Antibody variants against an NTF2 fold immunity protein

The target is the NTF2 fold immunity protein of a Hymenobacter polymorphic toxin system, possibly a single domain of it.

Target sequence: MRTKPGLQAVLLPDQATAVTVVEPLLFRIYGKDNIVRQRPYEAYLIDGFWYVSGTLPNGCDGGVFEIILNAKDSQVLQVTHGK

Starting Fv (heavy chain H: and light chain L:, each numbered sequentially): VH: EVQLVQSGPELKKPGASVKVSCKASGYTFTKYILNWVRQAPGQGLEWMGWILTLTGRTTYADDFKGRFVFSLDTSVSTAYLQISSLKAEDTAVYYCERLPGQHNWGQGTLVTVSS VL: DIQVTQSPSSLSASVGDRVTITCITSTDIVDHLNWYQQKPGKVPKLLISGASNLRPGVPSRFSGSGSGTDFTLTISSLQPEDVATYYCLQQVGDIFTFGQGTKVEIK

Co-folded model of the target and the binder:
Amino acid sequence: MRTKPGLQAVLLPDQATAVTVVEPLLFRIYGKDNIVRQRPYEAYLIDGFWYVSGTLPNGCDGGVFEIILNAKDSQVLQVTHGK
Amino acid sequence: EVQLVQSGPELKKPGASVKVSCKASGYTFTKYILNWVRQAPGQGLEWMGWILTLTGRTTYADDFKGRFVFSLDTSVSTAYLQISSLKAEDTAVYYCERLPGQHNWGQGTLVTVSS
Amino acid sequence: DIQVTQSPSSLSASVGDRVTITCITSTDIVDHLNWYQQKPGKVPKLLISGASNLRPGVPSRFSGSGSGTDFTLTISSLQPEDVATYYCLQQVGDIFTFGQGTKVEIK
């Protein structure tokens, strides 16, 4: 996606981009069906990092994915999933 | 399960200091945004600032620069709010909140400052 | 700093009424807005993240809408258990700002 000025400064400038970028990685690691059921995700851009997690339905036990990405270059700093 | 458990209520005199703790359990401590939020009696929520558990970096709202210090002890999965030179207007409930994810709020810590 | 103006400051409505609470920001925040509910004597609870994403377990009568500078929390049919103070929180950049809150009561 090279249509906007300023892409050079921040590769993941908004929530839609950040959540779209994380899904292929999470699908490979944790399974597509498992990750998709955790939609809608929560995503927060703080101090240049995206903090993204899945959510669980009411009454479900188990973990969600949690991933931290550098907004500038998409470097994954941490990725985990609860049980 | 994920929990944020805060230290118990404090009664202090003006000029003293207090340190409120917020202990996390049931998750890896180092990957969250931890907000501190104040609520004075009968008042709304005030965002005080955050600390990033990954890096220890902090940001404070303007009204909370100076006497308010956030810190971490990652060895015990605990965040702290220290308030120095306490004033009567510091009387409030202090909450920690983590983002993102489940079980976002501590139970609150009442700090009462009176002569 | 981004200013957040929440309105009304309080309201009283009947069970079954549609309730609308608004937050207006001084700067375009896209969708970086959370809605919180605080029932009397309780800790706050996240209802909606990202302006419109209903958190699991929150009743479907709650919805959030808006983007940019104008945001709305709607309760489609007010219930007695919805008596609470509601807050929006803008989260753009490194500084967050709560709205002043809207106290909702039953007539």

All structures and binding effects here are computed estimates that only experiments could confirm.

1. Replacing H:proline 100 with serine in CDR-H3 put the first mutant behind the starting design in the prediction. The proline ring had rested against target Glu42, Tyr44, Tyr51 and Ser53, whereas serine only grazed the surface. H:Lys31 also lost its hydrogen bond to target Thr80. A small polar residue probably could not replace a rigid, nonpolar ring among these tyrosines, and the start remained the working design.

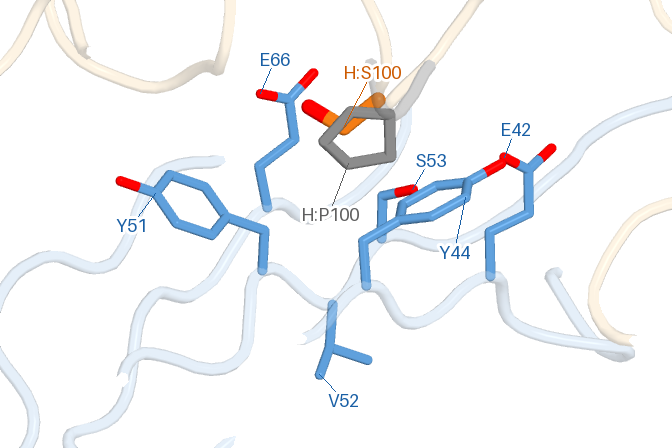
H:proline 100 to serine near target Glu42, Tyr44, Tyr51 and Ser53, with the old side chain gray, the new one orange and target residues blue. In every panel, a dashed line is a polar contact in that particular model; only those that persist from model to model count as bonds in the text.

2. H:tyrosine 32 to glycine in CDR-H1, with H:leucine 52 to asparagine in CDR-H2, came out behind in the prediction. Glycine gave up the tyrosine's hydrogen bond and packing with target Glu66. Asparagine hydrogen-bonded to target Tyr51 but lost the leucine's contact with target Ile46 and Asp47. The lost packing may have outweighed the new polar contact, though neither replacement was tested alone.

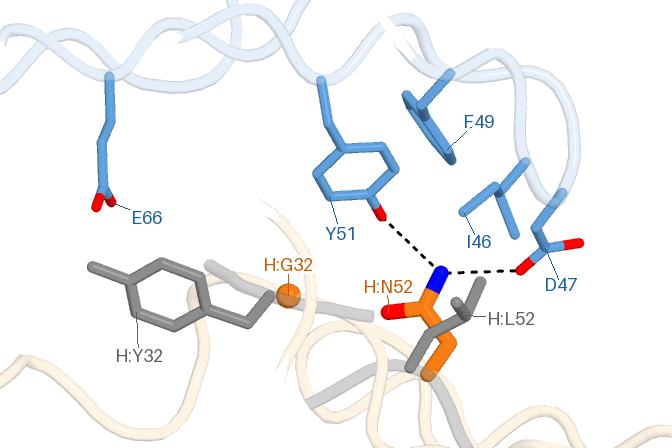
H:tyrosine 32 to glycine and H:leucine 52 to asparagine, with target Ile46, Asp47, Tyr51 and Glu66.

3. With H:lysine 31 to arginine in CDR-H1, the prediction stayed about level. Lysine had formed a salt bridge with target Glu66 and a hydrogen bond with target Thr80. Arginine instead hydrogen-bonded to target Gln78 and lay against it and Thr80. This looked like an even trade, and lysine stayed.

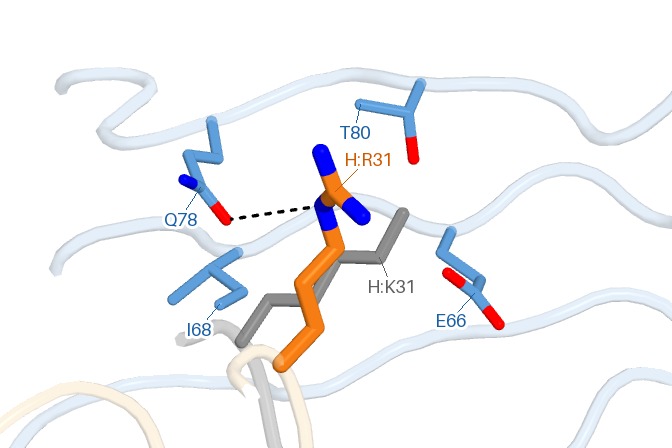
H:lysine 31 to arginine near target Glu66, Gln78 and Thr80.

4. H:phenylalanine 29 to serine in CDR-H1, plus H:leucine 99 to isoleucine in CDR-H3, came out ahead in the prediction. Phenylalanine had made no consistent contact, while serine hydrogen-bonded to target Glu66 and touched Thr80. Isoleucine met target Tyr44 as leucine had. The pose shifted: the backbones of H:Thr30 and H:Lys31 gained hydrogen bonds to target Gln78, while H:Tyr32 left Glu66 and H:Lys31 lost its bond to Thr80. A reseated CDR-H1 is a plausible explanation, but the credit belongs to the pair, and both entered the working design.

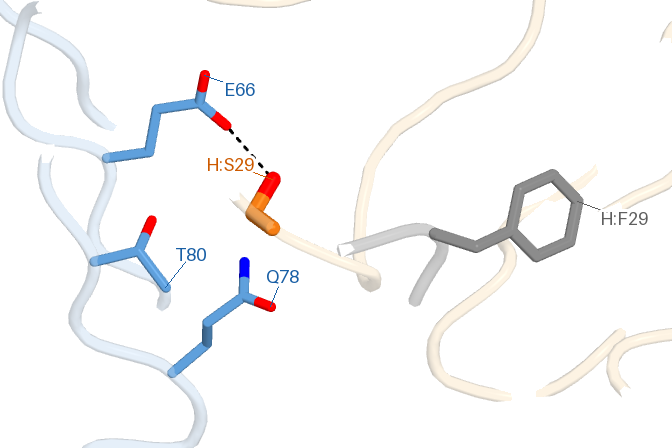
H:phenylalanine 29 to serine near target Glu66, Gln78 and Thr80, with the old binder laid onto the new pose.

5. The mutant carrying H:isoleucine 33 to asparagine in CDR-H1 fell behind in the prediction. Isoleucine had spanned target Tyr44, Ile46 and Tyr51, and asparagine reached only Ile46. H:Gly101 and H:His103 also lost hydrogen bonds to target Glu42. A polar amide was probably a poor match for this largely nonpolar patch.

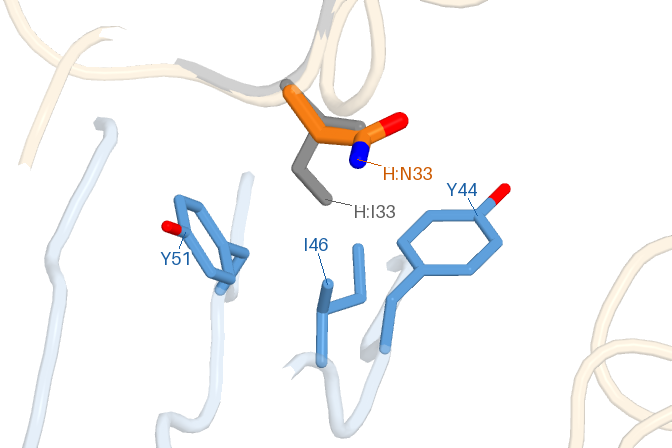
H:isoleucine 33 to asparagine beside target Tyr44, Ile46 and Tyr51.

6. Combining H:isoleucine 33 to tryptophan with H:leucine 52 to histidine left the design far behind in the prediction. Tryptophan still met target Ile46 and Tyr51 but not Tyr44, and histidine lost the leucine's hold on target Ile46 and Asp47. The CDR-H1 backbone bonds to target Gln78 also disappeared. The larger rings may have unseated the heavy chain, although the blame could not be divided between them.

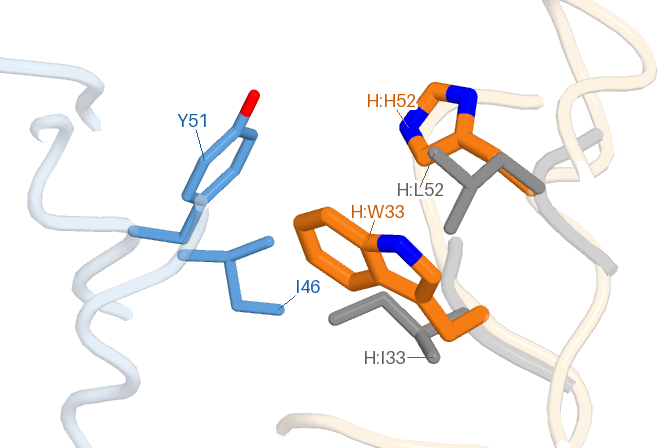
H:isoleucine 33 to tryptophan and H:leucine 52 to histidine near target Ile46 and Tyr51, with the old binder laid onto the new pose.

7. H:glycine 101 to tyrosine in CDR-H3 finished behind the working design in the prediction. Glycine had hydrogen-bonded through its backbone to target Glu42 and Ser53. Tyrosine lay against target Val64 and Glu66 instead, and the CDR-H1 backbone bonds to target Gln78 were lost. Having no side chain probably let the loop approach closely enough to use its backbone.

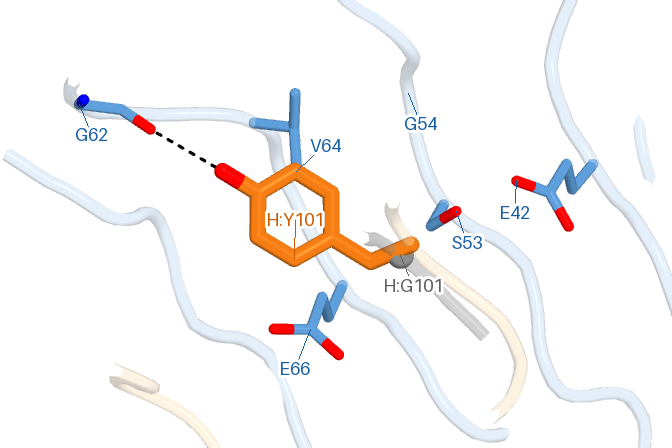
H:glycine 101 to tyrosine among target Glu42, Ser53, Val64 and Glu66.

8. H:arginine 57 to lysine in CDR-H2, together with L:phenylalanine 96 to leucine in CDR-L3, came out roughly even in the prediction. Lysine preserved the salt bridge to target Asp47. Leucine lost the phenylalanine's contact with target Ile46 at no evident overall cost, suggesting that this contact was dispensable here. Neither replacement was kept.

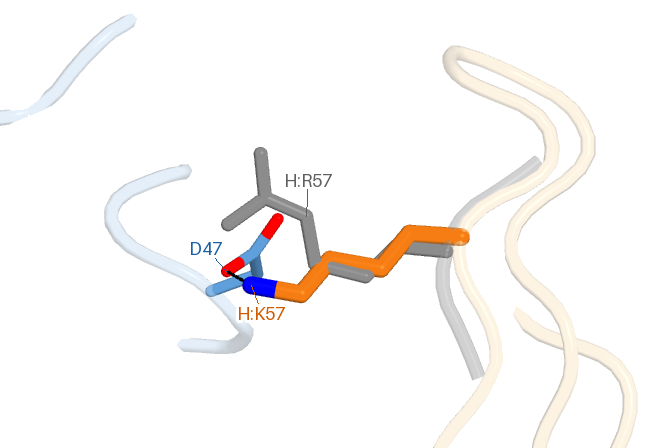
H:arginine 57 to lysine beside target Asp47.

9. The prediction placed H:isoleucine 33 to threonine, paired with L:proline 56 to threonine in CDR-L2, behind the working design. L:Thr56 kept the proline's contact with target Leu56 and added a hydrogen bond to its backbone. H:Thr33, like asparagine earlier, retained target Ile46 but lost Tyr44 and Tyr51. That repetition made position 33 the likelier cause, without proving it.

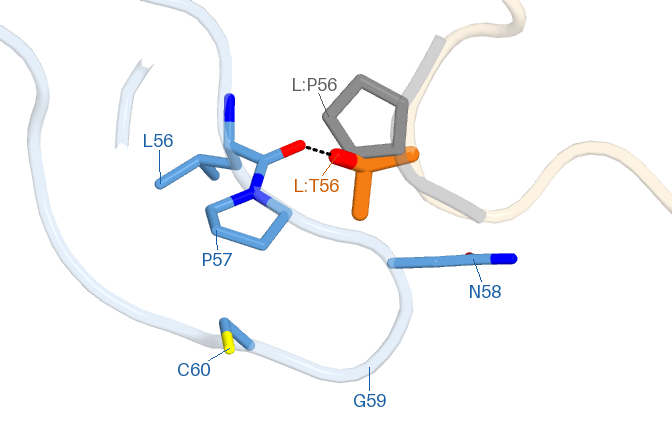
L:proline 56 to threonine near target Leu56, Pro57 and Asn58.

10. Changing L:histidine 32 to lysine in CDR-L1 moved the mutant ahead in the prediction. Histidine had only brushed target Gln15 and Ala43, whereas the longer, flexible lysine hydrogen-bonded to Gln15. H:His103 meanwhile lost a hydrogen bond to target Tyr44. Either the new bond or removal of the histidine ring could have helped, and lysine joined the working design.

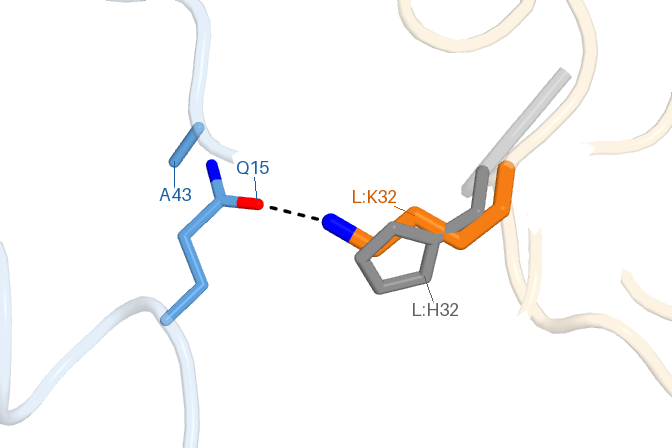
L:histidine 32 to lysine near target Gln15 and Ala43.

11. On its own, H:arginine 57 to lysine came out level in the prediction. Both side chains lay against target Asp47 and formed a salt bridge with it, so either positive group appeared to serve. The working design kept arginine.

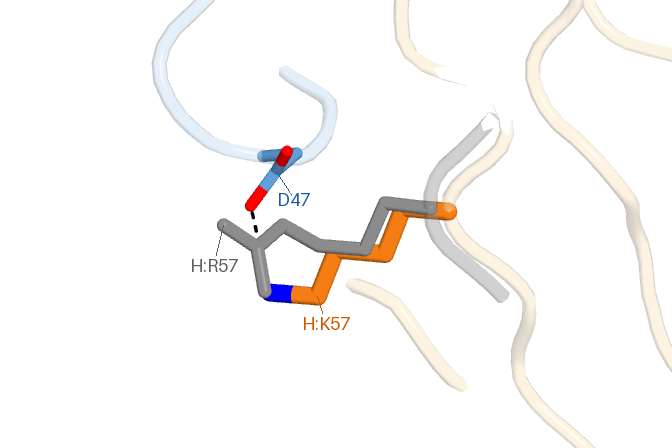
H:arginine 57 to lysine next to target Asp47.

12. H:arginine 57 to lysine, this time with L:lysine 32 to threonine, came out ahead in the prediction. The salt bridge to target Asp47 persisted, but threonine dropped the bond to target Gln15 and made no lasting contact. Elsewhere, L:Pro56 gained contact with target Thr55 and Pro57, L:Gln91 traded packing against target Tyr44 for a hydrogen bond to the Leu45 backbone, and L:Gly57 lost its bond to target Asn58. Since H:Lys57 alone had been neutral, the gain probably depended on threonine, perhaps through a resettling of the light chain. The Gln15 bond was evidently not required. Both replacements were carried forward.

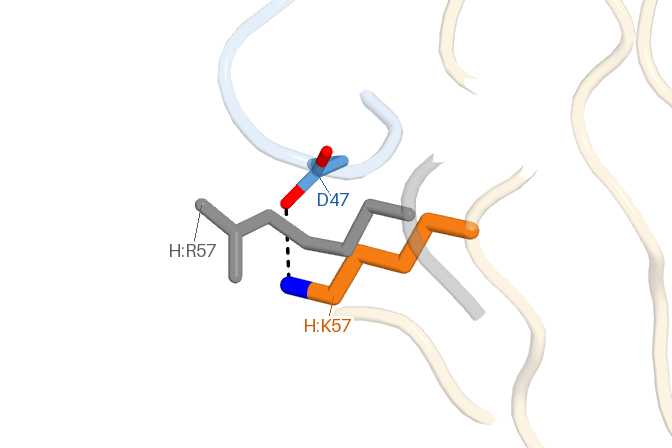
H:arginine 57 to lysine, shown with target Asp47.

13. H:proline 100 to tryptophan landed far behind in the prediction. Tryptophan kept the proline's contacts with target Tyr44, Tyr51, Val52 and Ser53, reached Glu66, Ile67 and Ile68, and hydrogen-bonded to the backbones of Tyr51 and Val52. However, it left Glu42, and H:Gly101 lost its backbone bond to that residue. The contacts alone did not explain so large a drop. Taken with the serine mutant, it suggested that proline's compact shape and backbone constraint mattered more than contact area.

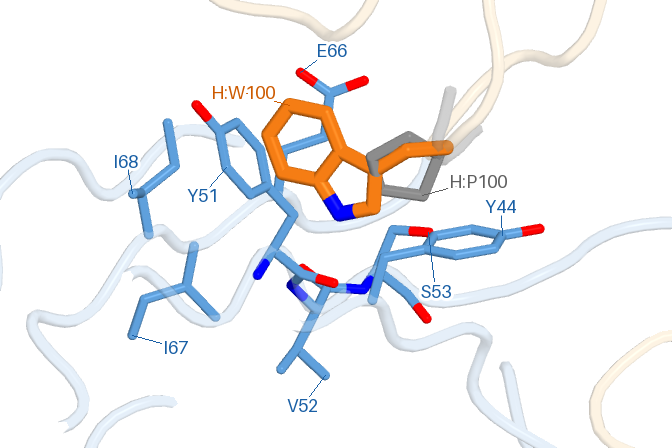
H:proline 100 to tryptophan among target Tyr44, Tyr51, Val52, Ser53, Glu66 and Ile68.

14. H:histidine 103 to serine in CDR-H3 and L:glycine 93 to leucine in CDR-L3 together left the prediction essentially unchanged. Histidine had by now only skimmed target Asn58, and serine made no regular contact. Leucine, like glycine, stayed at the fringe of target Leu45 and Ile46. Both positions seemed peripheral, and the pair was not adopted.

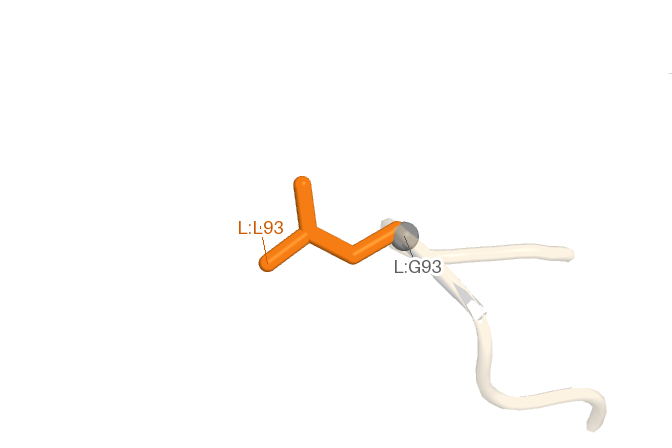
L:glycine 93 to leucine, with no target residue close enough to be drawn.

15. A mutant with H:serine 29 to asparagine and L:phenylalanine 96 to aspartate dropped far behind in the prediction. Asparagine kept the hydrogen bond to target Glu66 and added one to Gln78, but the neighboring backbone bonds to Gln78 vanished. Aspartate lost the ring's contacts with target Tyr44 and Ile46, and L:Gln91 lost its bond to target Leu45. Leucine had been tolerated at 96 in an earlier design, so a charge beside this nonpolar patch may have hurt more than losing the ring. Asparagine could also have contributed.

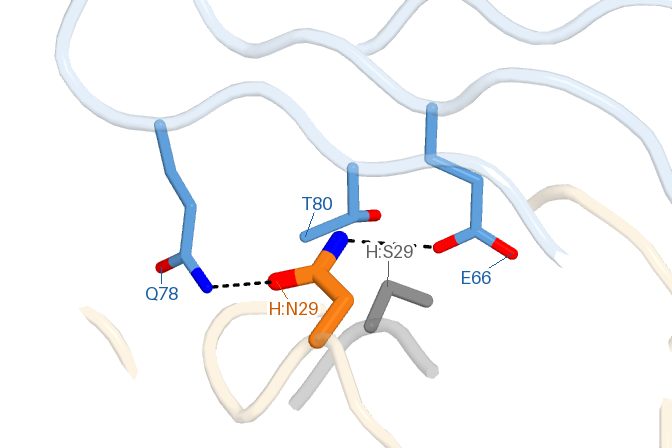
H:serine 29 to asparagine near target Glu66, Gln78 and Thr80.

16. H:serine 29 to tyrosine, alongside H:arginine 98 to tyrosine in CDR-H3, came out behind in the prediction. Serine had hydrogen-bonded to target Glu66 and arginine had formed a salt bridge with it, while neither tyrosine held any stable contact. H:Leu54 also left target Phe49, and backbone bonds from H:Thr30 to target Gln78 and H:Gly101 to target Ser53 were lost. Stripping the acidic Glu66 of these partners was a likely cause.

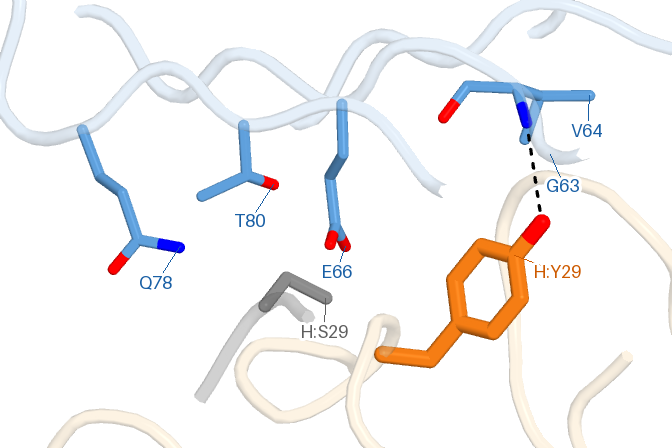
H:serine 29 to tyrosine near target Val64, Glu66, Gln78 and Thr80.

17. Pairing H:serine 29 to glycine with L:arginine 55 to phenylalanine in CDR-L2 put the mutant behind in the prediction. Glycine lacked the hydroxyl that had bonded to target Glu66 and only glanced off Gln78. Phenylalanine touched target Thr55 but could not replace the arginine's salt bridge to Glu42. Each replacement removed a partner from an acidic residue, so either could have been responsible.

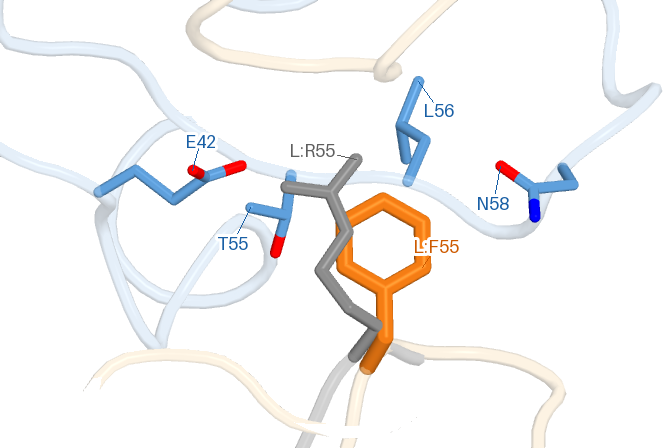
L:arginine 55 to phenylalanine near target Glu42, Thr55, Leu56 and Asn58.

The best design overall was mutant 12, which came out far ahead of the start in the prediction and had a confidently modelled interface. It carried H:phenylalanine 29 to serine, H:arginine 57 to lysine, H:leucine 99 to isoleucine and L:histidine 32 to threonine.

Final sequence: VH: EVQLVQSGPELKKPGASVKVSCKASGYTSTKYILNWVRQAPGQGLEWMGWILTLTGKTTYADDFKGRFVFSLDTSVSTAYLQISSLKAEDTAVYYCERIPGQHNWGQGTLVTVSS VL: DIQVTQSPSSLSASVGDRVTITCITSTDIVDTLNWYQQKPGKVPKLLISGASNLRPGVPSRFSGSGSGTDFTLTISSLQPEDVATYYCLQQVGDIFTFGQGTKVEIK

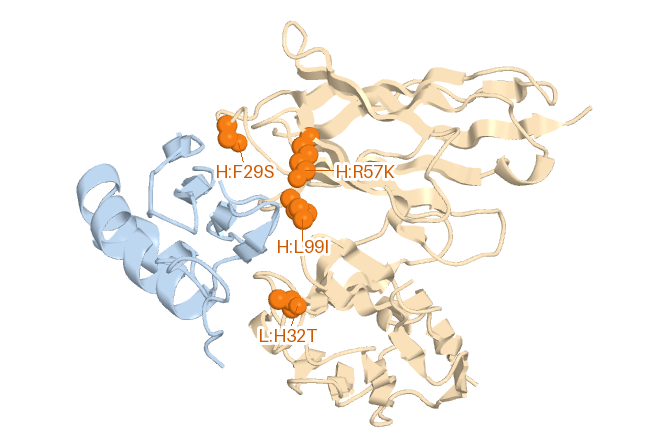
The whole final complex, with the target pale blue, the binder pale orange and side chains that differ from the start as orange spheres.

The predictions favored compact nonpolar side chains over target Tyr44, Ile46 and Tyr51, above all H:Ile33 and H:Pro100, supported by H:Leu52, H:Ile99 and a nonpolar residue at L:96. H:Gly101 was preferred where the backbone met target Glu42 and Ser53. Around that center, the favored designs gave the target's acidic residues partners: H:Ser29 and H:Arg98 for Glu66, L:Arg55 for Glu42, and lysine or arginine at H:57 for Asp47. They also kept the CDR-H1 backbone bonded to target Gln78, and preferred threonine at L:32 despite its lack of direct contact. The evidence for H:29, H:52, H:98, H:99, L:55 and L:96 came only from paired replacements and was less certain. The predictions argued against polar or charged residues on the central patch, large aromatics at H:100, H:101 and probably H:33, and extra side-chain contacts gained at the expense of backbone hydrogen bonds.